# Antibody Fv edits against a bacterial multi-ubiquitin domain-containing protein

Target, a bacterial multi-ubiquitin domain-containing protein (residues unprefixed): MNDHKITILINQTPYHFEQDTLSPQNFRDAVHAPGEYEVWQILKSPDPEGQLPKDDLQVTSEVLIKSGQHYRVVPPGTFGGTDGV

Starting Fv (heavy chain H: and light chain L:, each numbered sequentially): VH: QVQLQESGPGLVKPSETLSLTCTVSGGSVISDDYLWGWIRQPPGKGLEWIGSIYNGEITLYNPSLKSRVTISVDTSKNQFSLKMNSMTAADTAVYYCARAAPVKAETKKRLDSIYFDYWGQGTLVTVSS VL: QSALTQPPSVSGAPGQRVAISCTGSSADSELLFAVHWYQQLPRTAPKLLIYGSNKRPSGVPDRFSGSQSGTSASLVITGLQPEDEADYFCQSFDLSLDARVFGTGTKVTVL

Here is the predicted structure of the unmutated complex.
């Protein structure tokens, strides 16, 4: 069923994977980041009331990825953009 | 050699929707290697990234404009388009389409990034009643 | 909304060296992403000059060079020519804005 390619955004840059599960180290390797960098998923979904999720979720174990998801890979302790703006 | 050409109206009334199209020649608008973006420049001022589209489906938007912007692709015409609603006088600018490409970081101190290697000539959009 | 600061102008005589800095919104902030540079001649579109901090695309003269270290990036023009009189913009990615950002721009004047 998989079409050979899942495309996600990491720091607003497209990356391709043939696998659908990624570890935090897989994210860091894809962007050539050091091992201490943190991985965060930006959760941006409009809701009926127009409120957006305010917090990114830190990726600390393997996650299932889907095309169009947005992630950030950042140095430790630098995150201030919990809503991904 | 890839070439990009903007087309669309030069005058838009306040509160209306801008619609611009970029025609790509010498390459495919659907590509694993490139993104297609819109950048604007108010007269006498600097450049602002509006957004990009990758492979006809994956959109990347400047969060400051995201609520008003839609970028799409027409593969049959090898074009990509910008729609920006709720235009105001502050949106008066030259609008450029551009091709973008990633470059991989050379050191562990820096992350991969995206640059714009080919630009259209730009089209002035004036927002006035 | 620009997170990259450049001097408003620099000038030099033909044959001289000029340098243009590009710094983040705080003088102590690391530039996490490679900086790219564009030349904009009067009434024309920007043209890519340097990408990936220091790489020069085909057709750009080798008197243009780029470097990046820590909190800043620099574009250097050696052997300044009258045709180099233009606006120059750096460009990168800002994590807090989650956006591609261009610098404030620098006008190079050839005396």

Every structure and binding outcome described here is a computational prediction, not a measurement.

## The light chain near Pro75 and Gln12

The first mutant, L:p.Leu32Ile in CDR-L1, leaves predicted affinity about the same. Leucine and isoleucine both rest against Pro75, suggesting that this nonpolar contact is insensitive to where the side chain branches. The starting Fv remains the incumbent, the best design so far and the basis for the next mutant.

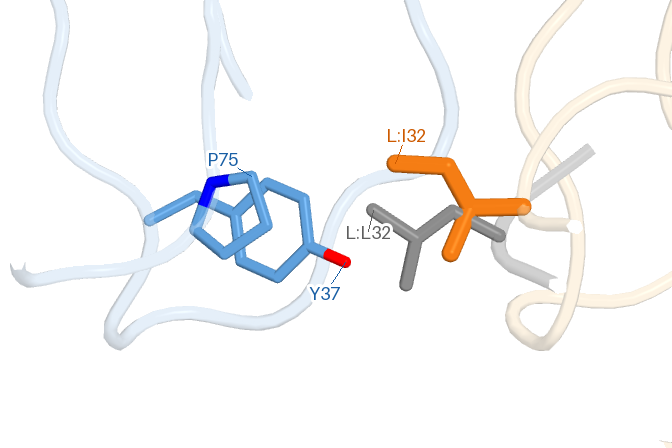
L:p.Leu32Ile beside Tyr37 and Pro75, with the old side chain in gray, the new one in orange and target residues in blue. Throughout, dashed lines are the polar contacts of just the one model drawn; the discussion ignores those that don't recur across predictions.

Combining L:p.Leu32Tyr with L:p.Arg100Ser in CDR-L3 is computed to be neutral, and neither edit is kept. Tyrosine preserves the contact with Pro75. L:Arg100 lies against Gln12 and hydrogen-bonds to its backbone, whereas the short serine hardly reaches it. Gln12 also loses its backbone hydrogen bond with H:Tyr61 and its packing with L:Asp98, while H:Ile58 gains contact with Gly68. The contacts do not explain why these losses cost so little.

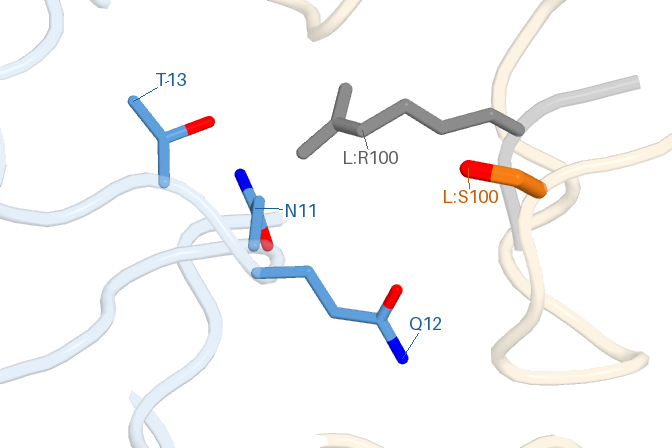
L:p.Arg100Ser with target residues Asn11, Gln12 and Thr13.

## CDR-H2 on the Pro14 strand

With H:p.Tyr54Pro, predicted affinity falls, so the incumbent stands. The tyrosine covers Thr7, Pro14 and His16 and forms a hydrogen bond to His16, but proline only grazes Pro14. Elsewhere, H:Ile58 picks up Gly68, and L:Leu95 loses its backbone hydrogen bond to Arg72. Reduced packing may contribute, as may the restriction that proline places on the loop backbone.

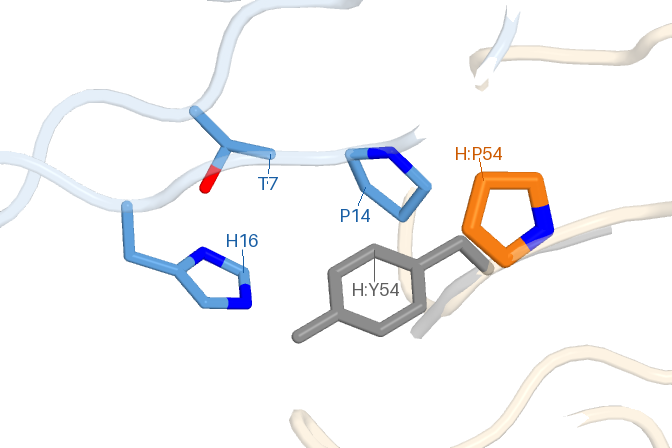
H:p.Tyr54Pro with target residues Thr7, Pro14 and His16.

## The CDR3 loops near Val31 and Arg72

The CDR-H3 edit H:p.Leu111Met raises predicted affinity, and this mutant becomes the incumbent. Leucine contacts Ala33 and Tyr37 in a target loop. Methionine keeps both and also reaches the helical residue Val31, although H:Lys104 loses contact with His32. The longer, unbranched side chain plausibly adapts better to this largely nonpolar patch.

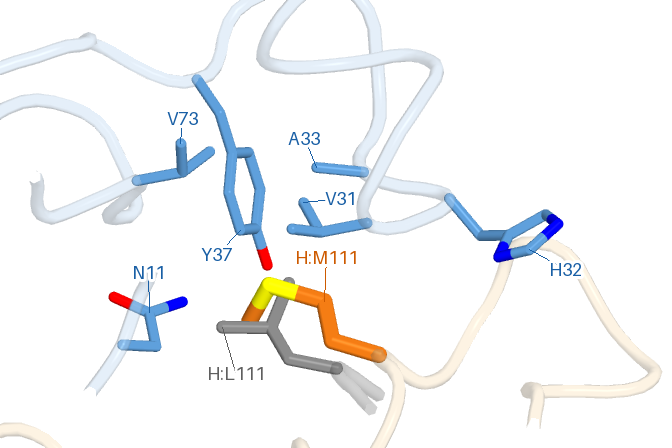
H:p.Leu111Met among target residues including Val31, His32, Ala33 and Tyr37.

A mutant carrying H:p.Asp112Lys and L:p.Asp98Ile is far less likely to bind, by the model, and is discarded. In CDR-H3, H:Asp112 hydrogen-bonds to Tyr15 and His32. Lysine lies against both without those bonds, bonding instead to the backbones of Ala30 and Val31. In CDR-L3, L:Asp98 makes a backbone hydrogen bond to Gln12 and a salt bridge with Arg72, while isoleucine scarcely meets either residue.

Further away, the contacts of H:Tyr54 with His16, H:Leu60 with Leu9 and H:Tyr61 with Gln12 are reduced, as H:Lys66 meets Pro48 and H:Glu106 meets His32. Either the charge reversal or the β-branched isoleucine could disturb the interface, and this mutant cannot separate them.

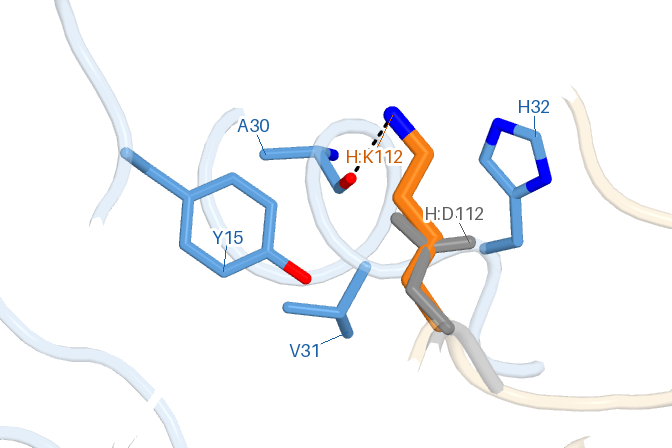
H:p.Asp112Lys with target residues Tyr15, Ala30, Val31 and His32.

H:p.Asp112Asn alone has no clear effect on predicted affinity, and the incumbent is unchanged. Asparagine stays against Tyr15 but exchanges the aspartate's hydrogen bonds to Tyr15 and His32 for one to the Ala30 backbone. Unlike a carboxylate, its amide can donate a hydrogen bond to a carbonyl. The negative charge therefore appears dispensable when a polar group of similar size replaces it.

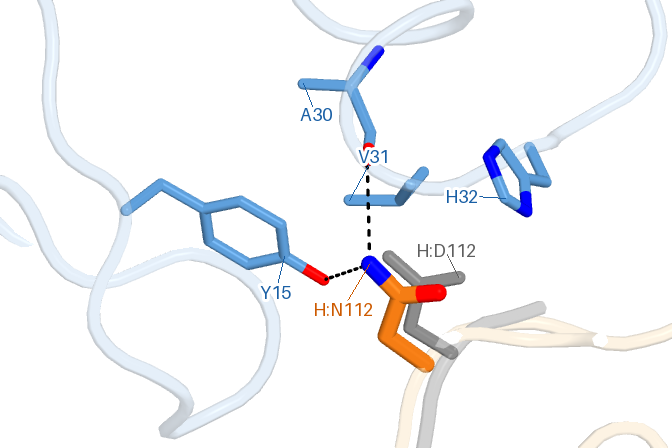
H:p.Asp112Asn beside Tyr15, Ala30, Val31 and His32 of the target.

## CDR-H2 and CDR-L3 around Pro14 and Gln12

Predicted affinity holds steady with H:p.Tyr54Leu, which is not retained. Leucine keeps the packing against Pro14 but gives up Thr7 and His16, including the hydrogen bond. Those two contacts thus seem optional. The earlier decrease with proline more likely reflects poor coverage of Pro14 or an altered backbone.

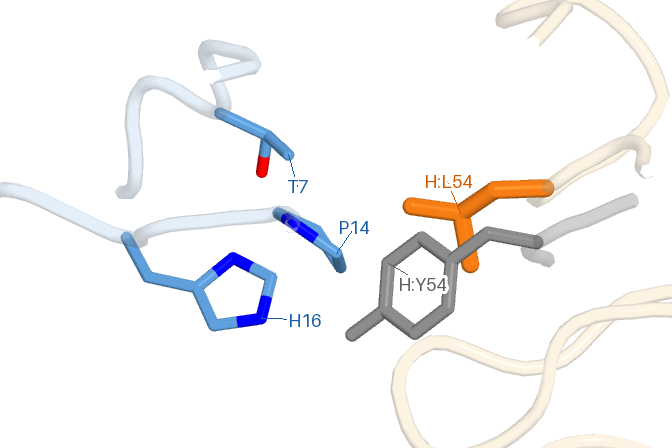
H:p.Tyr54Leu beside Thr7, Pro14 and His16 of the target.

L:p.Asp98Leu is computed to be neither favorable nor unfavorable, so aspartate stays. Leucine forfeits the Arg72 salt bridge but preserves the backbone hydrogen bond to Gln12 and the packing against both residues. It also reaches Ile42 and Pro46, while L:Leu95 gains Asn11. New nonpolar contact may offset the lost ion pair, and hydrophobicity at this position is unlikely by itself to explain the isoleucine-containing mutant's large decrease.

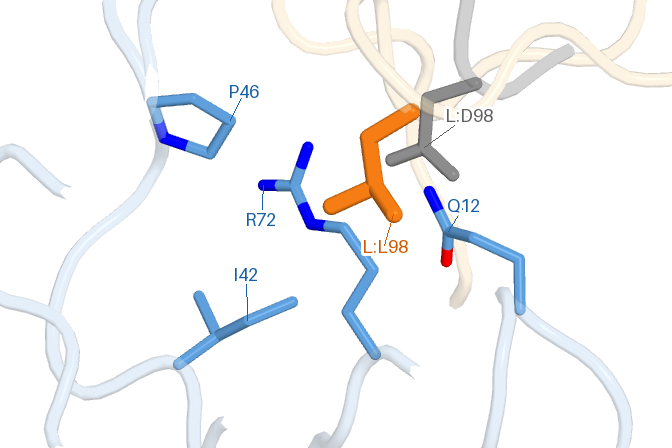
L:p.Asp98Leu with target residues Gln12, Ile42, Pro46 and Arg72.

## The heavy chain near His32 and Leu9

Predicted affinity increases with H:p.Arg110Gln in CDR-H3, and the edit joins H:Met111 in the incumbent. Both arginine and glutamine make only marginal contact with Val31 and His32. Meanwhile, H:Ala105 loses His32, and H:Met111 loses Ala33 and Tyr37, so the contacts do not account for the gain. Removing a positive charge might affect the loop's electrostatics or shape, but this is conjecture.

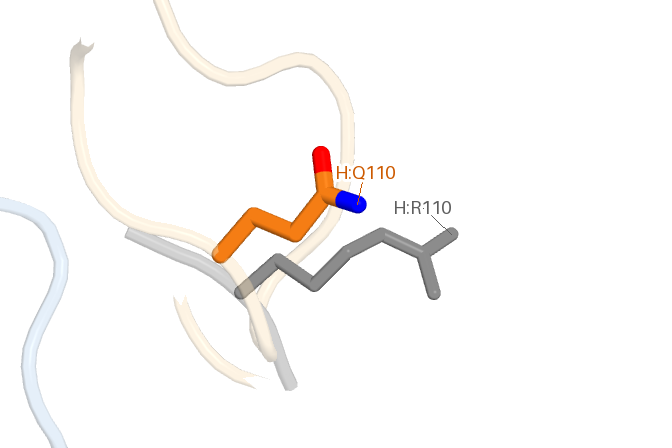
H:p.Arg110Gln, with no target residue near enough to be drawn.

Together, H:p.Leu60Pro and H:p.Asp112Asn are computed to be favorable, and both pass into the incumbent. In CDR-H2, proline contacts Leu9 and Gln12 just as leucine does. H:Asn112 keeps the aspartate's hydrogen bond to Tyr15, drops the one to His32 and adds one to the Ala30 backbone. It also rests against Val31, with a hydrogen bond between their main chains.

Around these sites, H:Trp49 meets Gln12, H:Ala105 regains His32 and H:Gln110 forms a backbone hydrogen bond to His32, while H:Ile58 loses Gly68. Asparagine alone is neutral in the earlier background, and this proline is never tested alone. The gain could come from the proline, from the pair, or from asparagine acting alongside H:Gln110.

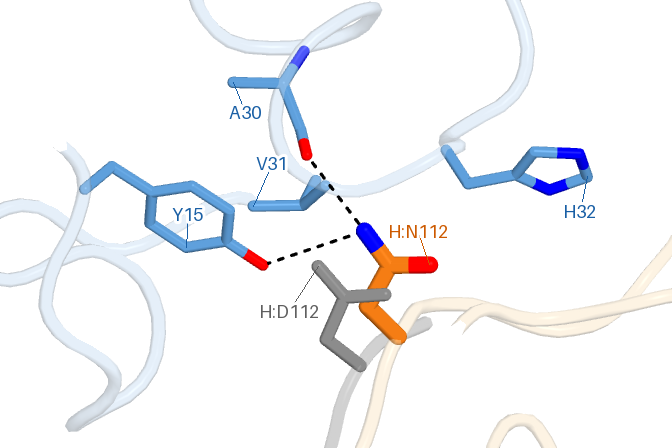
H:p.Asp112Asn in the double mutant, with target residues Tyr15, Ala30, Val31 and His32.

The CDR-H3 edit H:p.Ala105Tyr decreases predicted affinity and is dropped. Either side chain touches His32, but with tyrosine H:Gln110 loses its backbone hydrogen bond to that residue, and both H:Met111 and H:Asn112 stop packing against Val31. New contacts from H:Lys66 to Ser45 and from L:Phe33 to Asn11 apparently do not compensate. The bulky ring may push the loop away from the end of the target helix.

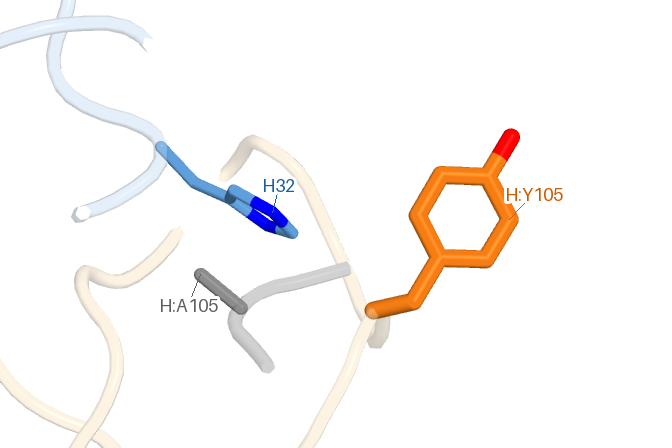
H:p.Ala105Tyr beside target His32, with the old binder superimposed on the new pose.

## The Asn11 to Thr13 segment and CDR-L1

The mutant with H:p.Tyr61His and L:p.Leu31Glu is about as likely to bind as the incumbent, by the model, and does not replace it. In CDR-H2, histidine retains the tyrosine's backbone hydrogen bond to Gln12, an interaction that need not depend on the side chain. In CDR-L1, neither L:Leu31 nor the glutamate engages the target consistently.

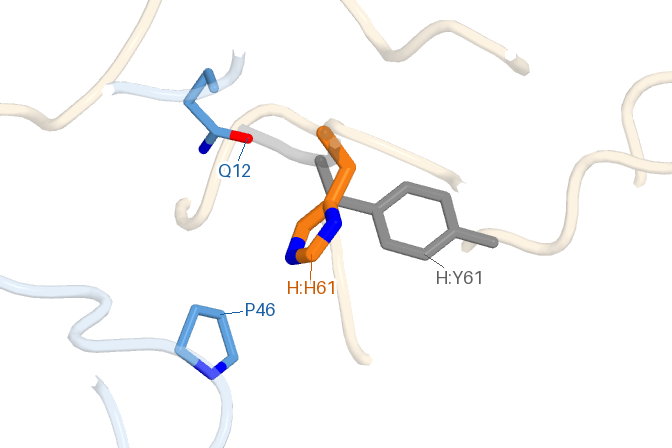
H:p.Tyr61His with target residues Gln12 and Pro46.

L:p.Arg100Leu leaves predicted affinity essentially level and is not carried forward. Arginine lies against Gln12 and hydrogen-bonds to its backbone and to Thr13, whereas leucine has no persistent target contact. Along with the earlier serine mutant, this suggests that the arginine's bonds bring little net benefit, perhaps because forming them requires stripping water from a charged group.

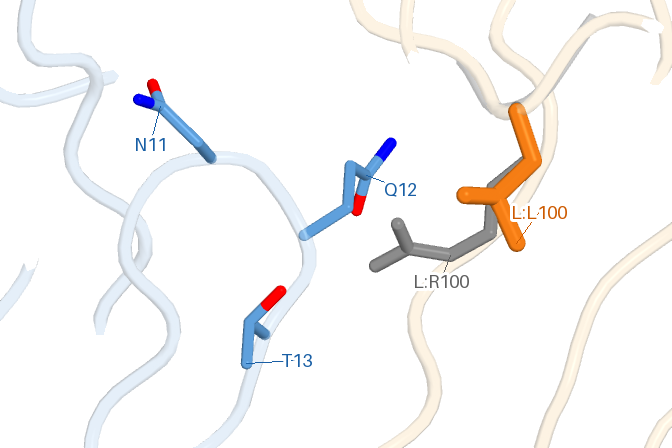
L:p.Arg100Leu beside Asn11, Gln12 and Thr13 of the target.

On its own, L:p.Leu31Glu is computed to be neutral, and the incumbent stays. Neither residue holds a stable contact with the target, which is consistent with the tolerance for a switch from nonpolar to acidic.

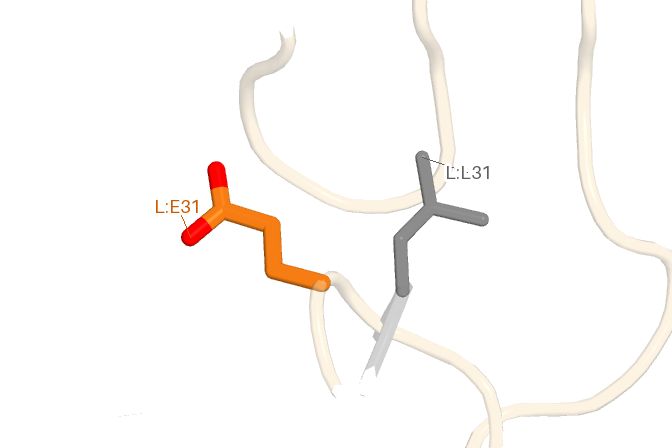
L:p.Leu31Glu, with no target residue within drawing distance.

Predicted affinity is about unchanged by L:p.Phe33Gln, which is not adopted. The CDR-L1 phenylalanine only brushes Asn11, and glutamine makes no lasting contact. The aromatic ring seems to add little here.

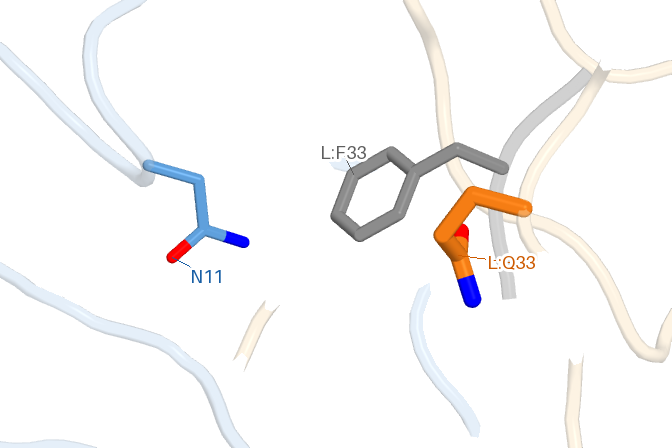
L:p.Phe33Gln beside target Asn11.

## The whole interface

The best design overall carries H:p.Leu60Pro, H:p.Arg110Gln, H:p.Leu111Met and H:p.Asp112Asn, with the light chain unchanged. Its predicted affinity is far higher than that of the starting Fv, and its interface is modelled with confidence.

Final Fv: VH: QVQLQESGPGLVKPSETLSLTCTVSGGSVISDDYLWGWIRQPPGKGLEWIGSIYNGEITPYNPSLKSRVTISVDTSKNQFSLKMNSMTAADTAVYYCARAAPVKAETKKQMNSIYFDYWGQGTLVTVSS VL: QSALTQPPSVSGAPGQRVAISCTGSSADSELLFAVHWYQQLPRTAPKLLIYGSNKRPSGVPDRFSGSQSGTSASLVITGLQPEDEADYFCQSFDLSLDARVFGTGTKVTVL

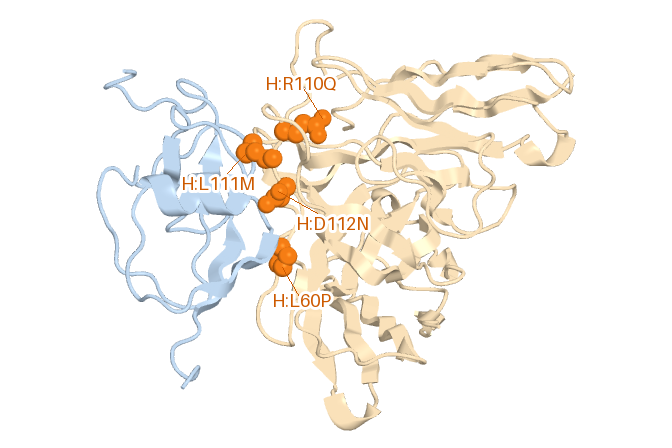
The final complex, with the target in pale blue, the binder in pale orange and side chains that differ from the start as orange spheres.

The predictions favor a CDR-H3 that fits closely against Tyr15 and the target surface from Ala30 to Tyr37. That means flexible, nonpolar methionine at H:111, neutral glutamine over arginine at H:110, small alanine at H:105, and a compact hydrogen-bonding residue at H:112. Asparagine is favored there in combination with proline at H:60, which sits against Leu9 and Gln12.

On the target strand, H:54 appears to need a side chain that covers Pro14, either tyrosine or leucine. Gln12 is held by backbone hydrogen bonds from H:61, which accepts tyrosine or histidine, and L:98, which accepts aspartate or leucine. Positions L:31, L:32, L:33 and L:100 tolerate the replacements tried without predicted gain. The predictions disfavor proline at H:54, bulky tyrosine at H:105 and, most strongly, lysine at H:112 combined with isoleucine at L:98.